# Editing a nanobody against a ribosomal subunit interface protein

The target was the ribosomal subunit interface protein from Formosa, possibly a single domain of it.

Target sequence: MELQFEYVNIPKNNYFEYLAEEHLNPLAKKFPIVIEAKVLFKVENTSVNIDNVCLINLKTKESSIVVEAHETSIEQAIHKTSKSLENELQNTYKNN

Starting nanobody, numbered sequentially along the chain: QGQLVESGGGLVQPGGSLRLSCADAGDTRYVTALAWYRQAPGKERELVARILSGGSTRYADFVKGRFTISRDNAKSTLYLQMNSLKPEDTAMYYCARIDWESLTGGDEVYWGQGTRVTVSA

Folding the sequences together gives this model.
């Protein structure tokens, strides 16, 4: 499926894009209603920590499913957002 | 799209609870995120909680598990359950719609009129 990547306060990183593709492409195969996704990677400072943020806007034929995660690494944020998307797709559309 | 209309504010003692509601919060097909913000006198408006169309939630650090954001898509209504209220929670509370550009660094937020919460003995 088509993926578009954006970066805020963090340089472009091909490894993050590879991980996002590895998590998201299987979802598009499992749920044919999925068309494309926008993926944003961001680093934020909080009063306590540095947050590593992944936001995903997954477009389907019917709607958009938007998820986010704030984790100790971008890799963990990718994993958590991908899991949230899978759960929402299963709850809404049931595979097969 | 209708106007965001907040309700459920009021005067409550410390340790008490309130449930805020926001009517006409929007159709999930067109709304990226819904949020509660607050503004205390003399302070800037600040995020309290947000919920994305995919169900992800985020809370400001000061919430510390006391508040819960939720939505009822069938009623197009956003809620904020507020427990263990403190005097510091005294503020005007606003419902908001946030688009993708605002989540990713833009400024476009559509605000409601607000509902007042006062926490005092």
């Amino acid at each position: 499926m088509e993926l578009q990547f954006e970066y805020v306060n963090i340089p472009k990183n091909n490894y993050f894009e590879y991980l996002a593709e590895e998590h998201l492409n299987p979802l598009a195969k499992k749920f044919p209603i999925v068309i494309e996704a926008k993926v944003l990677f961001k680093v934020e400072n909080t009063s306590v920590n540095i947050d590593n943020v992944c936001l995903i806007n997954l477009k389907t034929k019917e709607s958009s499913i938007v998820v986010e995660a704030h984790e100790t690494s971008i890799e963990q944020a990718i994993h958590k957002t991908s899991k949230s998307l899978e759960n929402e797709l299963q709850n809404t559309y049931k595979n097969n | 799209q209708g106007q965001l209309v907040e309700s459920g504010g009021g005067l409550v003692q410390p340790g008490g609870s309130l449930r805020l509601s926001c009517a006409d919060a929007g159709d999930t097909r067109y709304v990226t995120a819904l949020a509660w913000y607050r503004q205390a006198p003399g302070k800037e408006r600040e995020l309290v909680a947000r919920i994305l169309s995919g169900g992800s939630t985020r809370y400001a650090d000061f919430v510390k598990g006391r508040f819960t954001i939720s939505r009822d898509n069938a009623k197009s209504t956003l809620y904020l359950q507020m427990n263990s209220l403190k005097p510091e929670d005294t503020a005007m509370y606003y419902c908001a719609r946030i688009d993708w550009e605002s989540l990713t660094g833009g400024d476009e937020v559509y605000w409601g009129q607000g509902t007042r919460v006062t926490v005092s003995a």

Every structure and binding effect described here was predicted by computation, and none was measured.

## T32A + S56N

In the nanobody, T32 of CDR1 rested on target V66, while S56 of CDR2 touched target V67 and E68, hydrogen-bonding to the latter's backbone. T32A + S56N gave a predicted gain and became the parent sequence, the base for further edits.

A32 still met V66, N56 kept only the E68 contacts, and binder R29 reached target E62. Neither edit could be credited alone.

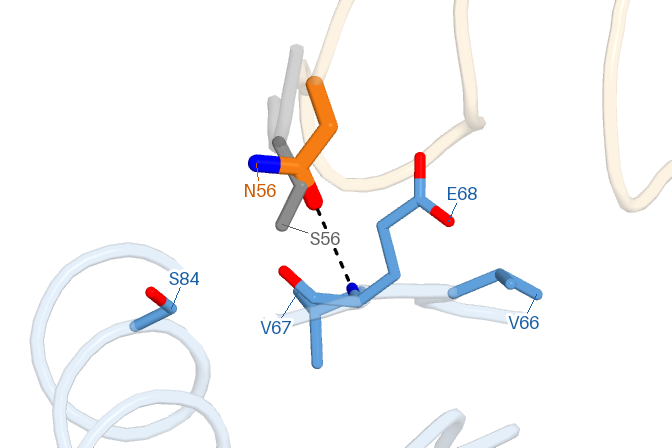
S56N, with the old side chain gray, the new one orange, and target V66, V67 and E68 blue. The close-ups each come from a single predicted structure, whose polar contacts are dashed; the text follows the consensus of the predictions, so the two can differ.

## L52Y + G54A + R58N

Within CDR2, L52 lay across target V66, V67 and E68, G54 bonded backbone to backbone with target V66, and R58 hydrogen-bonded to target H70. Replacing all three brought a large predicted loss.

No reliable binding pose emerged. Added bulk may have crowded the target strand, or the shorter asparagine may have missed H70.

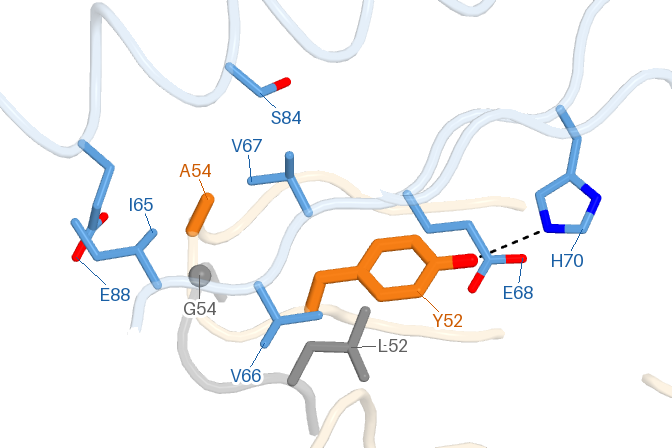
L52Y + G54A beside target V66, V67 and E68.

## S53L + L103V

Binder S53 hydrogen-bonded to the target backbone at S64 and V66, and L103 of CDR3 touched target L55. This variant was expected to hurt badly.

The complex could not be modelled confidently. Leucine has no hydroxyl to offer that backbone, which was one plausible cause.

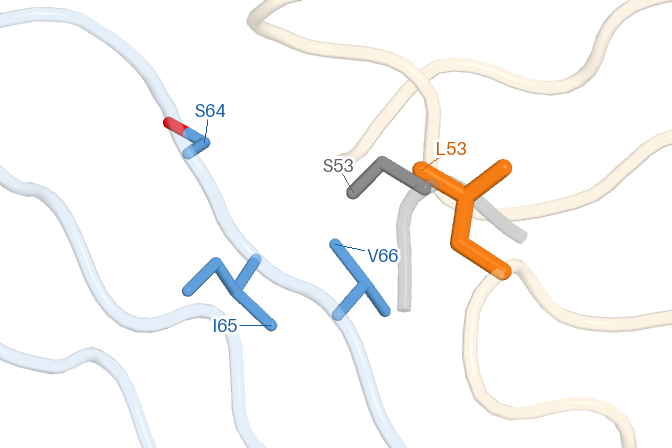
S53L near target S64, I65 and V66.

## R29F + N56S

R29 of CDR1 leaned on target E62 and S63, while binder N56 held target E68. Pairing phenylalanine at 29 with the original serine at 56 produced a large predicted loss.

F29 found no lasting partner, S56 only grazed the strand, and binder A32 left target V66, suggesting that both loops had loosened.

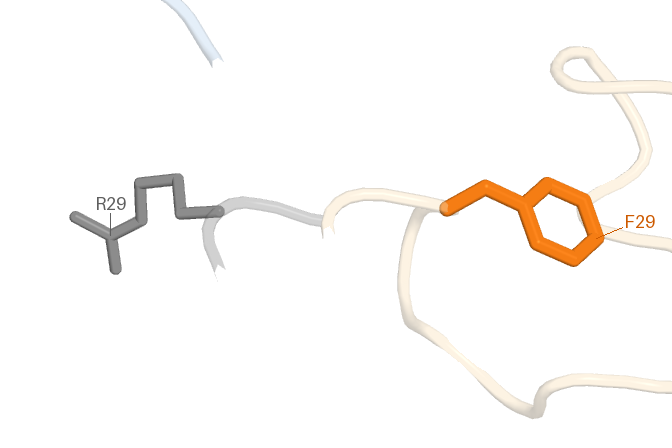
R29F, with the old binder laid onto the new pose and no target residue near enough to draw.

## L52F + N56L

Binder L52 covered target V66 through E68, and binder N56 bonded to the E68 backbone. With both edited, predicted binding fell sharply.

The nanobody's placement became uncertain. Losing a polar side chain beside the target backbone may have mattered, though the edits were not separated.

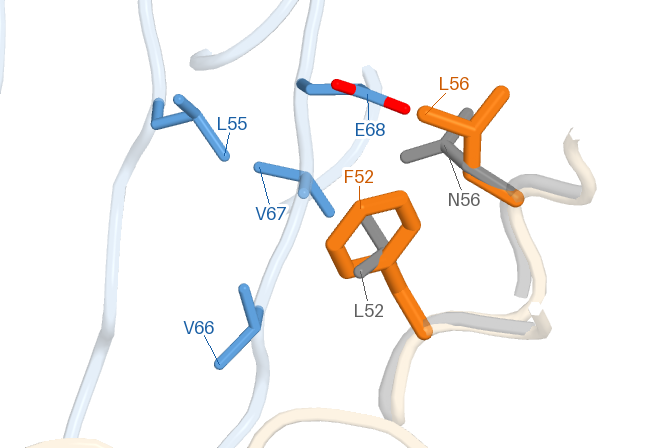
L52F + N56L laid onto the parent's pose, near target L55 and V66 through E68.

## R29Y + A32K

These edits changed CDR1, where R29 touched target E62 and S63 and A32 touched target V66. The result was a large predicted loss.

Y29 preserved its predecessor's contacts, and K32 spread across target N57, S64 and V66, but binder W100 lost V66. The long lysine may have intruded on the tryptophan's site.

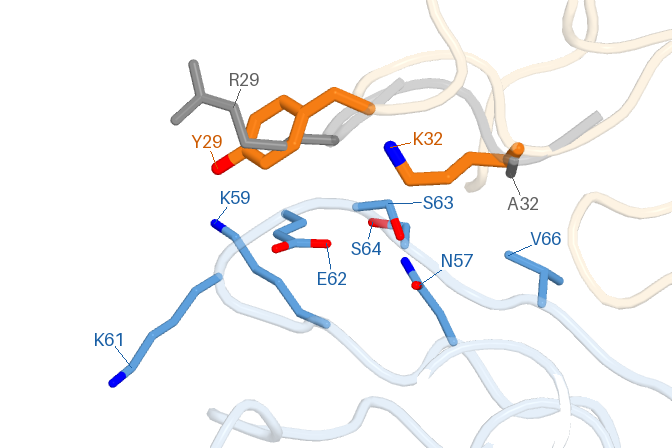
R29Y + A32K among target N57, E62, S63, S64 and V66.

## Y30F + S102Q

Neither Y30 in CDR1 nor S102 in CDR3 had a consistent target contact. Y30F + S102Q was expected to help, and both edits entered the parent sequence.

F30 settled against target K59, E62 and S63, while Q102 remained without a partner. Removing the hydroxyl perhaps let the ring sit closer, although an indirect contribution from Q102 remained possible.

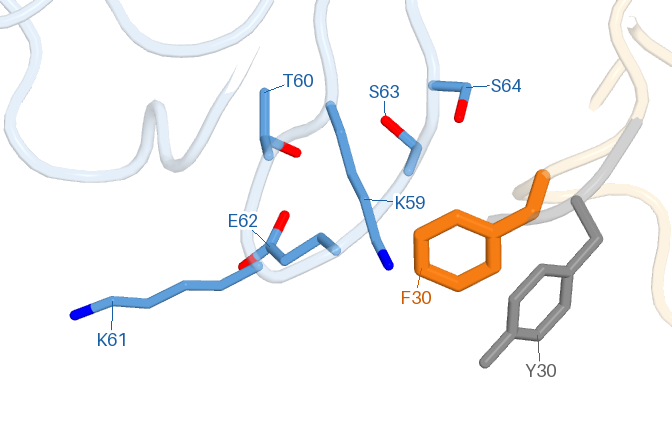
Y30F beside target K59, E62 and S63.

## F30L + S53Y

Binder F30 now lay on target K59, E62 and S63, and binder S53 still bonded to the target backbone. Exchanging them for leucine and tyrosine led to a steep predicted loss.

There was no dependable pose to inspect. Tyrosine was probably too large to put its hydroxyl where serine's had been.

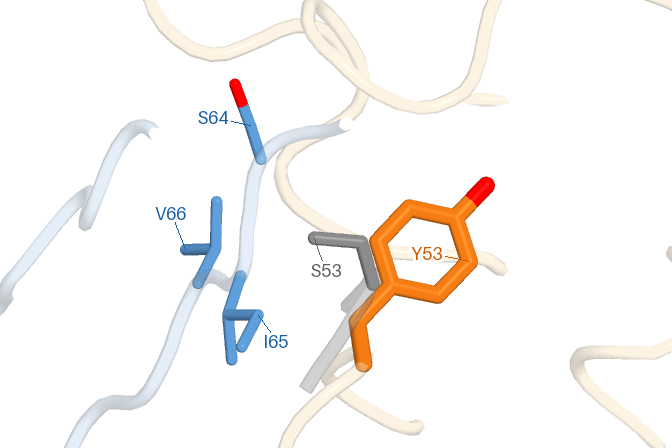
S53Y alongside target S64, I65 and V66.

## S53T + L103I

This variant altered binder S53, on the backbone of target S64 and V66, and binder L103, on target L55. Predicted binding was essentially unchanged, so the parent sequence stayed.

T53 kept both hydrogen bonds, consistent with a preference for a small hydroxyl-bearing residue. I103 merely brushed L55.

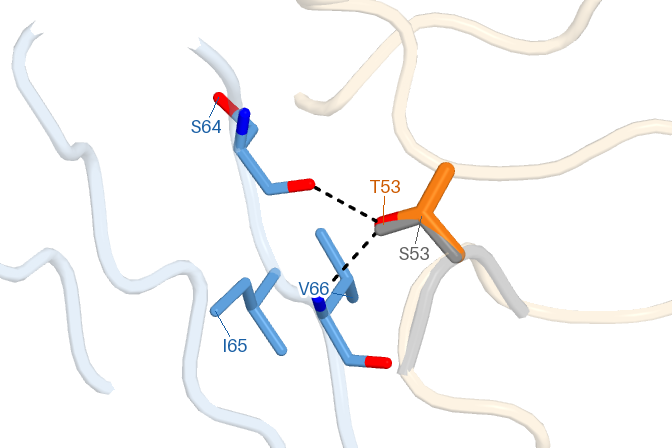
S53T next to target S64, I65 and V66.

## F30Y + L52F + N56S

Binder F30 touched target K59, E62 and S63, while binder L52 and N56 lined the strand around target E68. The three edits together gave a predicted loss.

Y30 bonded to the E62 backbone but left K59, F52 traded target V67 for L55, and S56 kept its backbone bond without the packing. Elsewhere, binder R58 formed a salt bridge with target D51, and binder T104 met target E6. These additions apparently did not offset the altered packing.

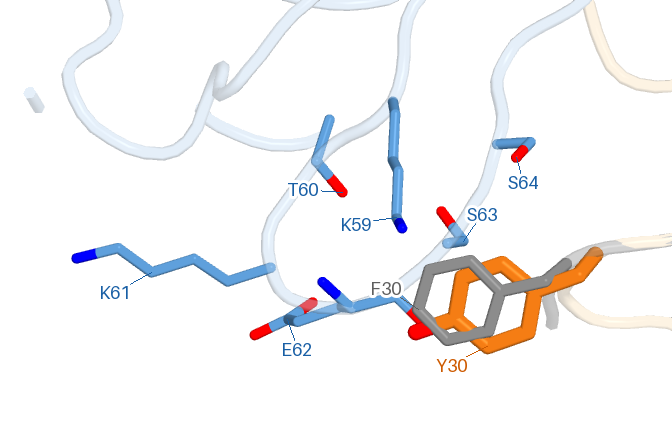
F30Y with target K59, E62, S63 and S64.

## F30S + G54W

The ring of binder F30 rested around target E62, and binder G54 paired with the backbone of target V66. F30S + G54W was expected to hurt severely.

No convincing complex formed. Tryptophan may have obstructed the close approach that glycine allowed, while serine removed the ring's packing surface.

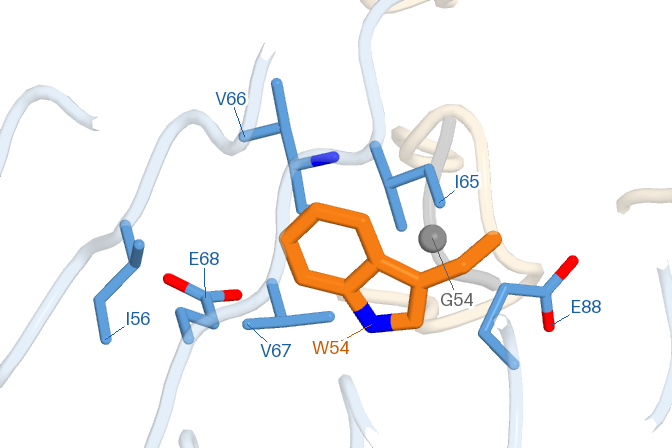
G54W laid onto the parent's pose, near target I65 through E68 and E88.

## I98L + T104V + V109P

In CDR3, T104 touched target L40, whereas I98 and V109 had no stable target contacts. A predicted gain followed, and all three edits joined the parent sequence.

V104 stayed on L40, L98 and P109 remained unengaged, and binder F30 lost target K59. The contacts did not explain the gain. Valine may have suited the nonpolar leucine better, or the other edits may have shaped the loop.

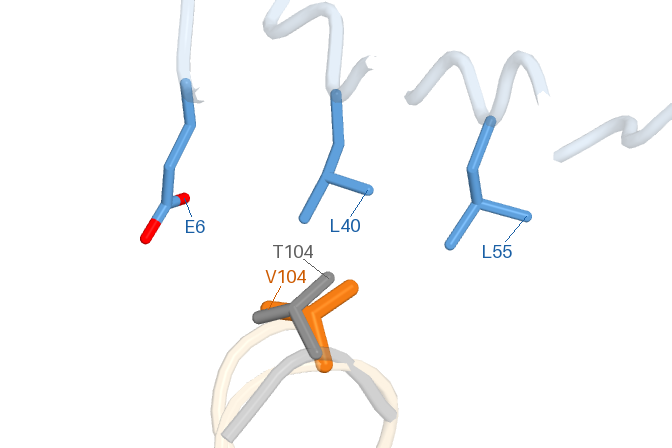
T104V near target E6, L40 and L55.

## R29H + S53R

Binder R29 now touched target S63 and shared a backbone hydrogen bond with target S64, whose backbone also engaged binder S53. The predicted loss from editing both was large.

The nanobody could not be placed reliably. Arginine likely overfilled position 53, though H29 may have contributed.

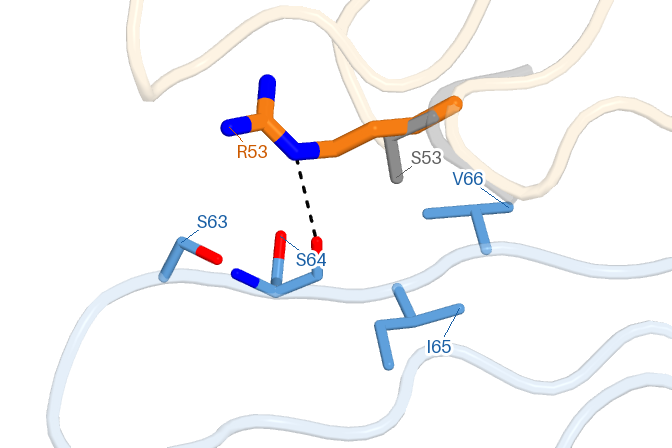
S53R beside target S63 through V66.

## A32D + R58Y

Binder A32 sat on target V66, and binder R58 touched target E68 and H70, hydrogen-bonding to the histidine. This pair was expected to hurt considerably.

D32 added a bond to target S64, but Y58 kept only the packing. Binder W100 lost V66 and binder L103 lost target L55, suggesting a disturbance that spread to CDR3. A more negative binder may also have suited this acidic stretch poorly.

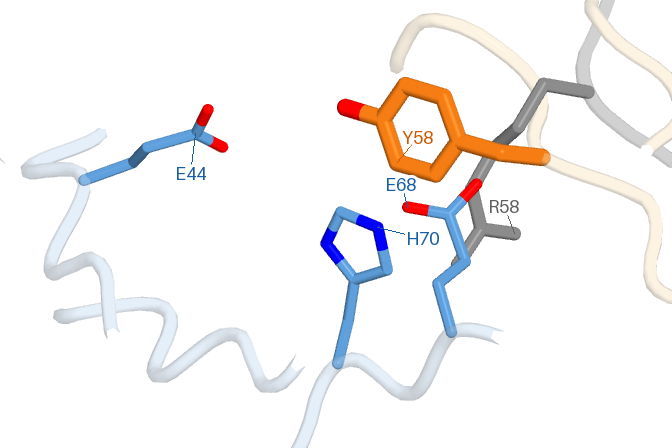
R58Y with target E44, E68 and H70.

## R50H + W100I

R50 of CDR2 formed a salt bridge with target E68, and W100 of CDR3 spanned target K38, L40, L55, I56, N57 and V66. Their replacement caused a large predicted loss.

H50 offered a hydrogen bond in place of the bridge, and I100 reached only N57. Binder R58 and L103 also slipped off E68 and L55, respectively. Isoleucine seemed too small for this broad surface.

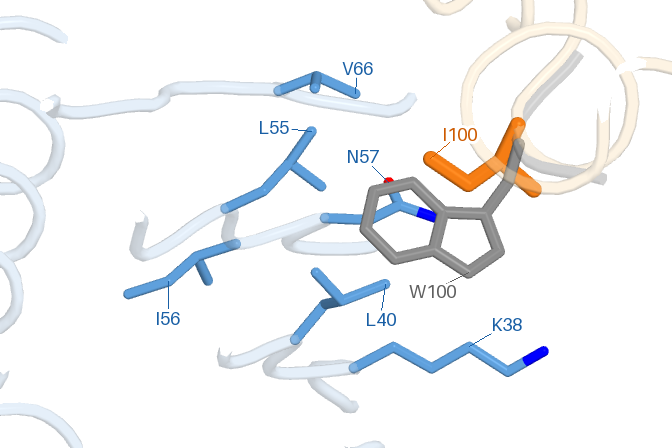
W100I against target K38, L40, L55, I56, N57 and V66.

## F30Y + R50G + S53Q

Binder F30 met target E62 and S63, binder R50 paired with target E68, and binder S53 held the strand's backbone. Predicted binding dropped heavily with these edits.

The pose was unresolved. Glycine could not supply the salt bridge, and glutamine was probably too long for serine's place.

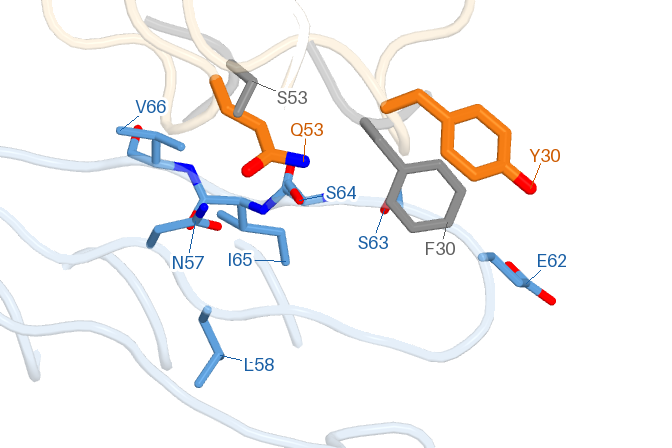
F30Y + S53Q laid onto the parent's pose, beside target E62 through V66.

## W100I + V104Y

Binder W100 covered the surface around target L55 and V66, sharing target L40 with binder V104. W100I + V104Y produced a large predicted loss.

Y104 touched target L40, K42 and L55 and hydrogen-bonded to target E68, but I100 retained only target L55 and N57. Binder R58 again lost E68, and binder L103 lost L55. A new ring nearby apparently could not replace tryptophan.

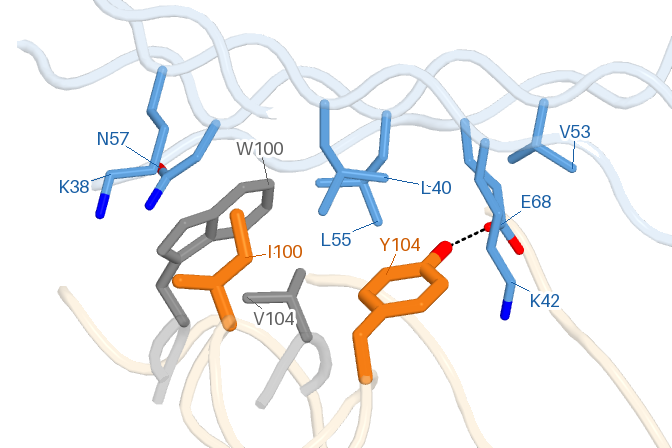
W100I + V104Y among target L40, K42, L55, N57 and E68.

## R29L + L52I

Binder R29 engaged target S63 and S64, and binder L52 lay along target V66 through E68. The variant was expected to hurt greatly.

L29 touched target E62 and S63 without the S64 backbone bond, while I52 kept leucine's partners. In the binder, F30 lost E62, S53 lost its S64 bond, and N56 stopped packing against E68. Either edit may have shifted the loops' alignment.

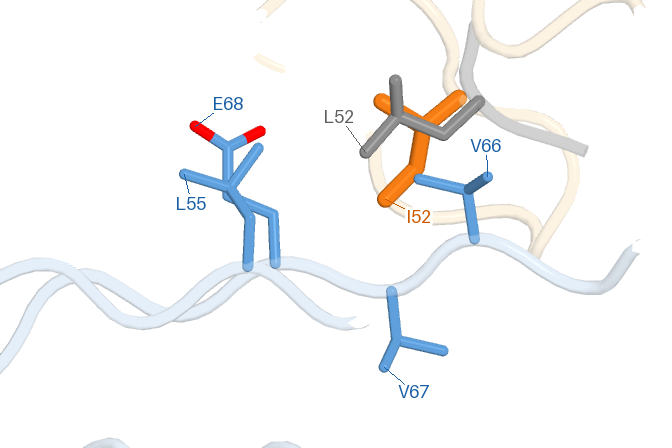
L52I near target L55, V66, V67 and E68.

## The final design and what the predictions favored

The best design carried Y30F + T32A + S56N + I98L + S102Q + T104V + V109P. It showed a large predicted gain over the start and a confidently modelled interface.

Final sequence: QGQLVESGGGLVQPGGSLRLSCADAGDTRFVAALAWYRQAPGKERELVARILSGGNTRYADFVKGRFTISRDNAKSTLYLQMNSLKPEDTAMYYCARLDWEQLVGGDEPYWGQGTRVTVSA

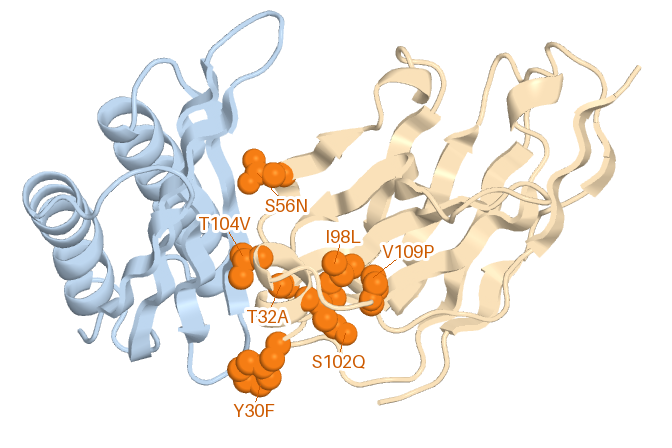
The final complex, with the target pale blue, the binder pale orange, and side chains changed from the start as orange spheres.

The predictions favored a CDR2 fitted closely to the target strand from S64 to E68: leucine at binder position 52, serine or threonine at 53, glycine at 54 and asparagine at 56. Binder R50 and R58 supplied long, positive side chains for target E68 and H70.

In CDR3, they favored the broad ring of W100, with nonpolar L103 and V104 on target L55 and L40. In CDR1, they favored R29 and F30 beside the target loop around S63, and a small A32 on target V66.

Most of these preferences were inferred from combined edits. The changes to avoid, by prediction, were bulk at binder positions 53 and 54, charge at 32, a smaller residue at 100, and replacement of L52 or the interface arginines.